Nanobody mutations against a Rhizobium giardinii hemerythrin-like domain-containing protein

Target, possibly one domain of the full protein: MHERKLTLCSTLEDIADSLPERVERLTCLTVASALLPLLHHAHHLEETIIFPAYDALPDATKAAGTTQRLRIEHVEDECFADELTEILFKIGREGEVANAEMFGFMLRGFFEGTRRHIAFESEHIAPIVRAAFAKAPHEI

Starting nanobody: QVQLQESGGGLVQAGGSLRLSCAVSGITVSTAIMYWYRQAPGKQRELVAIILKGGRLQYADSAKGRFTISRDNTKNTVYLQMDNLKPEDTAVYYCNAFRSSTEYWGQGTQVTVSS

Modelled complex:
Amino acid sequence: MHERKLTLCSTLEDIADSLPERVERLTCLTVASALLPLLHHAHHLEETIIFPAYDALPDATKAAGTTQRLRIEHVEDECFADELTEILFKIGREGEVANAEMFGFMLRGFFEGTRRHIAFESEHIAPIVRAAFAKAPHEI
Amino acid sequence: QVQLQESGGGLVQAGGSLRLSCAVSGITVSTAIMYWYRQAPGKQRELVAIILKGGRLQYADSAKGRFTISRDNTKNTVYLQMDNLKPEDTAVYYCNAFRSSTEYWGQGTQVTVSS
């Protein structure tokens, strides 16, 4: 899931770099259709499987409140993605970028924030959960 | 009709603080992307801060750690708290709204930071 999110981040960065005169309408429509479904799926998997596994770990192996903060970031990122999707669809359907500076600023805030969120999970969540699963009883 | 009216600008000494206000009518601030631009004489406008409809905040590098954008939905007003002001912050500051592919501008408020 992280790899797919990072691929979308790269596509959003390409869109930001193409504004205003080089923007590709089909790319905007494609990303607009894919962004929220991907985030919903990834966040659901993390919140139903990964975060509960992290929260079940002994206090000595985790930081308090970490998954609560990450759940809040998921809500914020989904809201942000919804706002981006609205603008991306408008560009894709109509070809006109109403405020390229504002939109580029939004795009960069989103993909930079998503990259930081993924990096945090990869550095601080995934290793600890993976280590805990490796210690789980493996009856053969 | 949508109107954005900025206030709170003025002259301040370097290191000081100002709070800009943007009173909005004709749209509800929580239904628009709200943001501040600034423009110094002879320079291109520069986006300073954004507050998204969902409340997420974004800042230009020049504003991070010193400026805070906020929104009061009950007063339909957006704020820009500016701390540790520098002479380079001298500009006209414009409140803006983006809704339904339309951009709305205020008339601007002058901020002057003396050394």

The site is largely helical. It spans the target's acidic E76, D77, E83, E86 and E101, its nonpolar C79, F80, I87, M102, F105 and M106, and also K90, G109 and the loop residues A98 and N99. Numbering runs sequentially along each chain, without an antibody scheme.

All structures and binding changes here are computed predictions, not observations. Each candidate mutates the baseline, the best nanobody so far, and is compared with it.

Q: What does K53I, in CDR2, do?

A: It brings a large predicted loss. The binder's K53 lies against target E83, hydrogen-bonds to it through the backbone and forms a salt bridge with E86. The mutant cannot be placed reliably, but isoleucine has no charge to offer these acids, a likely cause.

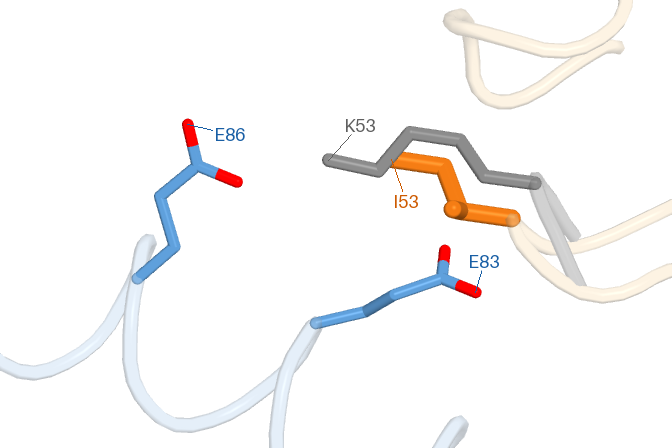
K53I overlaid on the baseline pose near target E83 and E86, with the old side chain gray, the new one orange and target residues blue. Throughout, dashed lines are the polar contacts of just the one model drawn; the discussion ignores those that don't recur across predictions.

Q: How does Q58H, also in CDR2, fare?

A: Predicted affinity is much lower. The binder's Q58 touches target F80 and F105 and hydrogen-bonds to the F105 backbone. Histidine's rigid ring may fit poorly beside these aromatics, though the mutant's binding geometry is uncertain.

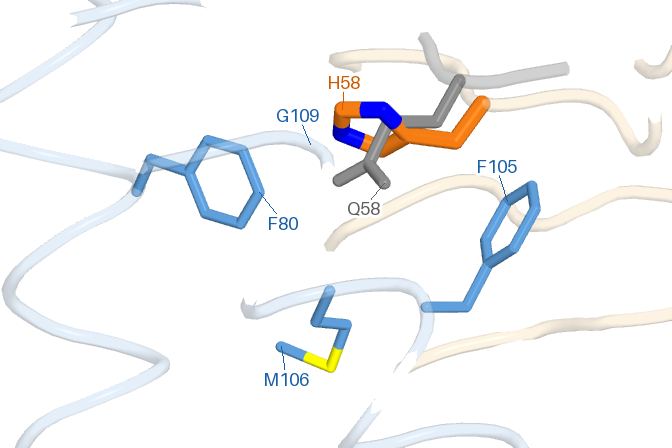
Q58H with target F80, F105, M106 and G109.

Q: What follows from Y35R+I50L, in CDR1 and CDR2?

A: This candidate is far less likely to bind, by the model. The binder's Y35 hydrogen-bonds to target N99 and touches M102, while its I50 meets target F105. No dependable pose emerges. Either the added charge or the altered branching could disturb this greasy patch.

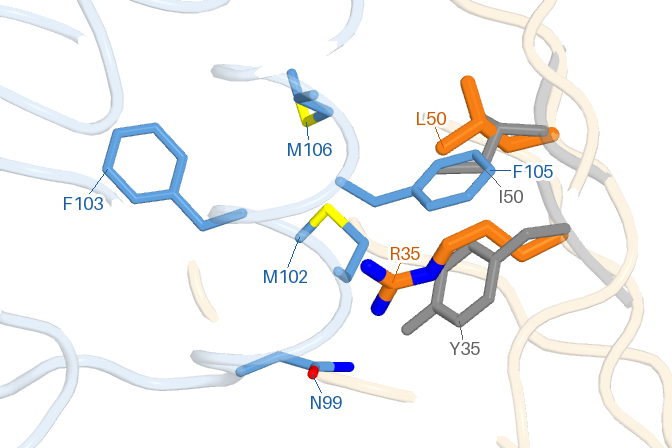
Y35R+I50L overlaid on the baseline pose near target N99, M102, F105 and M106.

Q: And K53R+S101G, in CDR2 and CDR3?

A: The result is a predicted loss. Arginine keeps the charge that paired with target E86 but changes its shape and reach, while glycine removes the serine side chain beside target K90. The pose is unresolved, and neither mutation can be singled out.

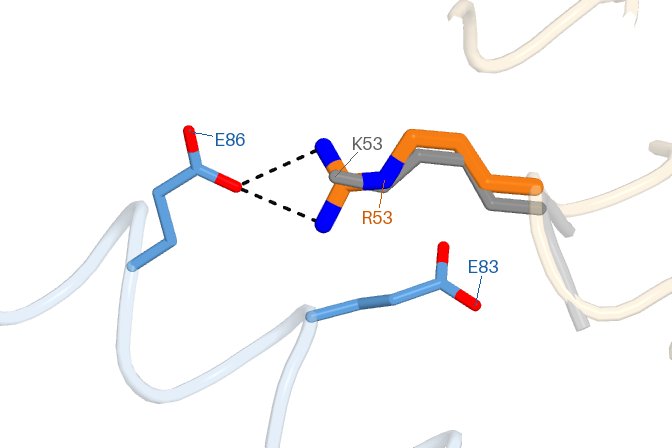
K53R with target E83 and E86.

Q: What happens with K53G?

A: Predicted affinity drops steeply, and the docking is unreliable. Glycine can neither rest a side chain on target E83 nor pair with E86. Together with K53I, this suggests that the lysine side chain itself matters.

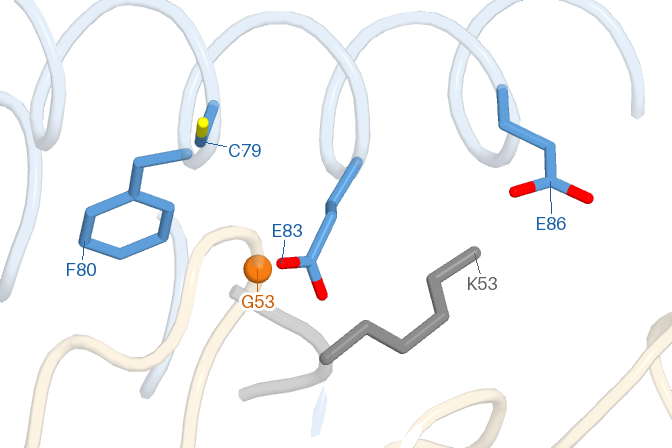
K53G overlaid on the baseline pose near target C79, F80, E83 and E86.

Q: How does the CDR2 pair L52P+K53R compare?

A: It gives a large predicted loss. The binder's L52 nestles among target F80, E83 and M106. Proline is shorter and constrains the backbone, so it might distort the loop, but there is no trustworthy pose and the lysine changes too.

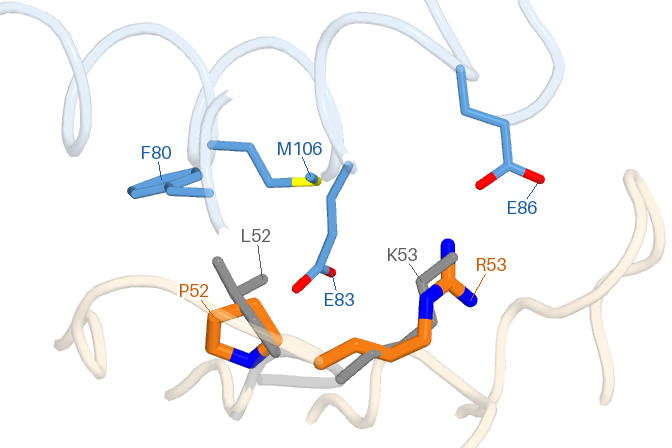
L52P+K53R overlaid on the baseline pose near target F80, E83, E86 and M106.

Q: What is the effect of Y35D, in CDR1?

A: It yields a large predicted gain and becomes the baseline. The binder's D35 still touches target M102 but lacks tyrosine's hydrogen bond to N99. Nearby, binder Y37 lets go of target E101, binder L47 trades M102 for closer contact with E101, and binder E103 settles against target N99. A smaller side chain may let the surfaces seat better, though these contacts do not explain so large a gain.

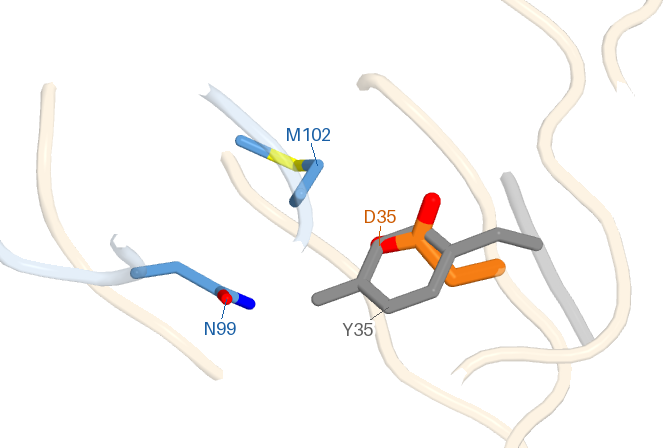
Y35D with target N99 and M102.

Q: What about L57R, in CDR2?

A: Predicted affinity is essentially unchanged, so the baseline keeps L57. Neither side chain makes lasting contact with the target, which probably explains the tolerance. Binder I50 newly touches target M106, without evident benefit.

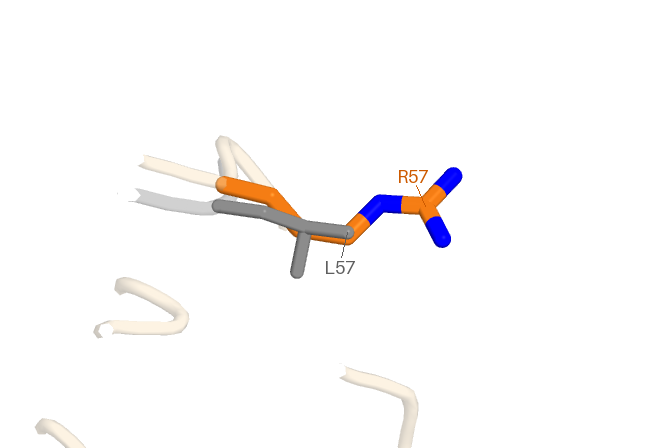
L57R, with no target residue close enough to draw.

Q: How does I33L, in CDR1, turn out?

A: The nanobody is much less likely to bind, by the model. Both side chains touch target M102 and M106, so the contacts leave the loss unexplained. Isoleucine's branch near the backbone may fit the methionines or support the loop better.

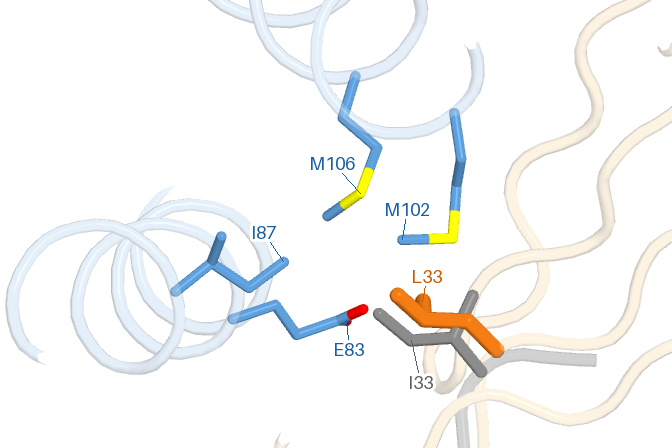
I33L with target E83, I87, M102 and M106.

Q: What does Y59W, in CDR2, change?

A: Predicted affinity is lower. Both rings only graze target F105, but the neighbouring binder Q58 loses its hydrogen bond to the F105 backbone. The larger ring may nudge this stretch of the nanobody while adding no useful contact.

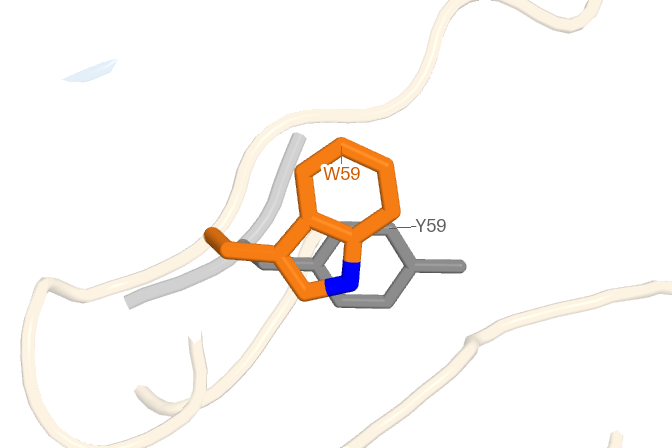
Y59W, with no target residue close enough to draw.

Q: What comes of G54A+S101F, in CDR2 and CDR3?

A: The pair gives a predicted gain, and both mutations are carried forward. Binder A54 keeps glycine's backbone hydrogen bond to target E83 and adds contact with C79. Binder F101 covers target E86, I87 and K90, where serine reached only K90. Binder I50 also meets target M106. Burying more nonpolar surface plausibly helps, but the credit cannot be divided between the mutations.

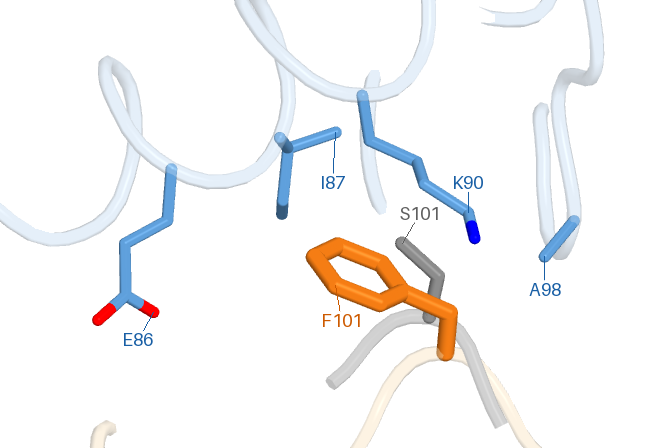
S101F with target E86, I87, K90 and A98.

Q: How does F98G, in CDR3, fare?

A: Predicted affinity falls sharply. The binder's F98 spans target I87, A98, N99 and M102. The model finds no convincing placement for the mutant, and removing the ring probably leaves a hollow and loosens the loop.

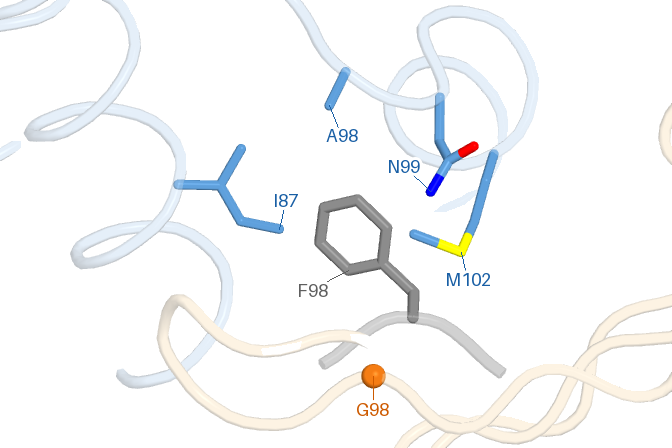
F98G with target I87, A98, N99 and M102.

Q: What is the outcome of A54R, in CDR2?

A: It is less likely to bind, by the model. Arginine still touches target C79, but the backbone hydrogen bond to E83, made by both glycine and alanine, disappears. Despite the acids nearby, its bulk seems to outweigh any benefit of its charge.

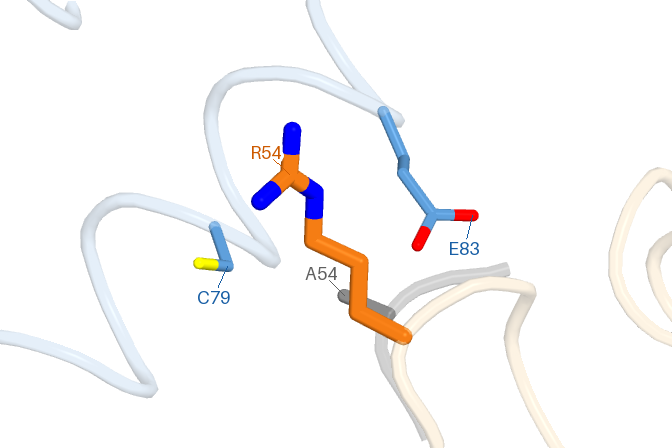
A54R with target C79 and E83.

Q: And Q58L, in CDR2?

A: Predicted affinity is higher, making this the baseline. Leucine keeps target F80 and reaches M106, giving up glutamine's contact and hydrogen bond with F105. Binder I50 shifts from target M106 to M102, and binder A60 now touches F105. This oily patch appears to suit an aliphatic side chain better than glutamine or histidine. The hydrogen bond looks dispensable, so its loss may not explain Y59W.

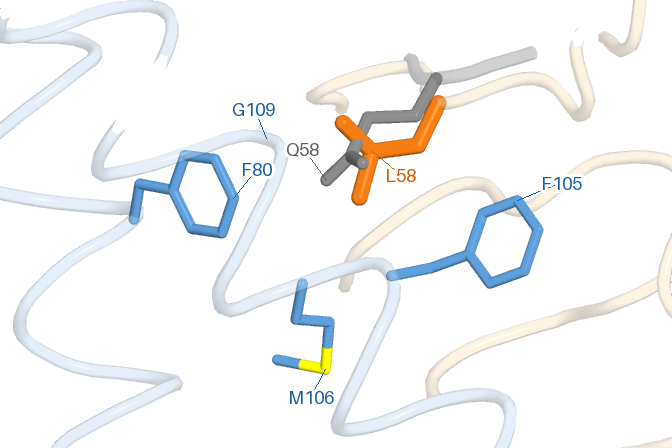
Q58L with target F80, F105, M106 and G109.

Q: What does I50W, in CDR2, do?

A: It causes a large predicted loss. The binder's I50 sits against target M102 and F105. Tryptophan is probably too bulky for that space, although the mutant has no reliable pose to confirm it.

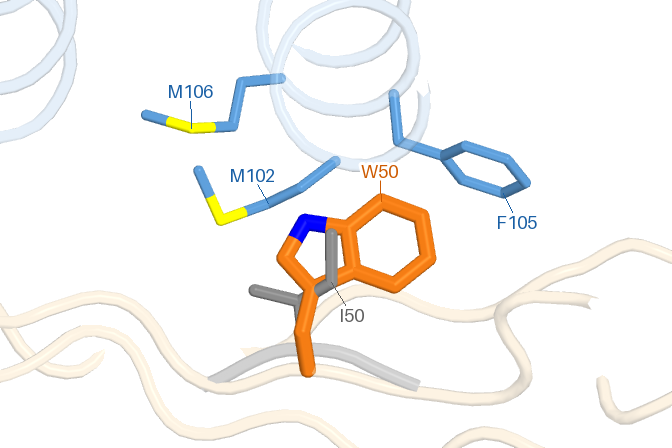
I50W overlaid on the baseline pose near target M102, F105 and M106.

The best design overall carries Y35D+G54A+Q58L+S101F, with a confidently modelled interface and a large predicted gain over the start.

Final nanobody: QVQLQESGGGLVQAGGSLRLSCAVSGITVSTAIMDWYRQAPGKQRELVAIILKAGRLLYADSAKGRFTISRDNTKNTVYLQMDNLKPEDTAVYYCNAFRSFTEYWGQGTQVTVSS

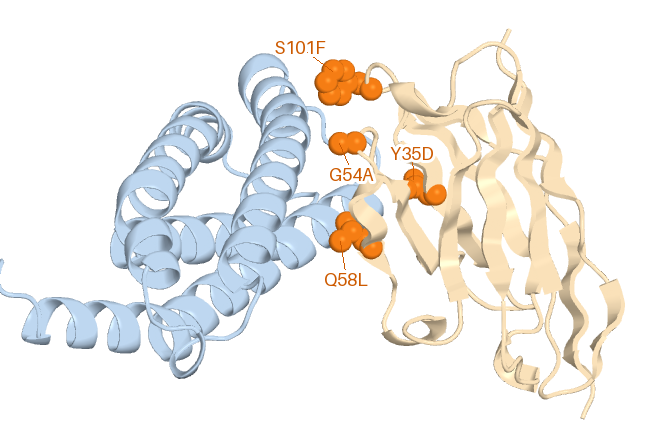
The final complex, with the target pale blue, the binder pale orange and side chains that differ from the start as orange spheres.

The predictions favor a binder that covers the target's F80, M102, F105 and M106 with closely fitting aliphatic side chains: I33, I50, L52 and L58. In CDR3 they favor the ring of F98 over target I87 and M102. Binder F101 extends that cover toward target K90, though its gain comes only in combination with A54.

Along the acidic edge, the predictions favor binder K53 paired with target E86, and a small residue at binder position 54 that preserves the backbone hydrogen bond to E83. Binder R56, which pairs with target D77, and Y37 and E103, which hydrogen-bond to target N99, persist but are untested. Aspartate is preferred to tyrosine at binder position 35, while position 57 tolerates arginine.

The model disfavors removing the binder's K53 charge or F98 ring, adding bulk at 50, 54 or 59, placing histidine at 58, and even exchanging isoleucine for leucine at 33.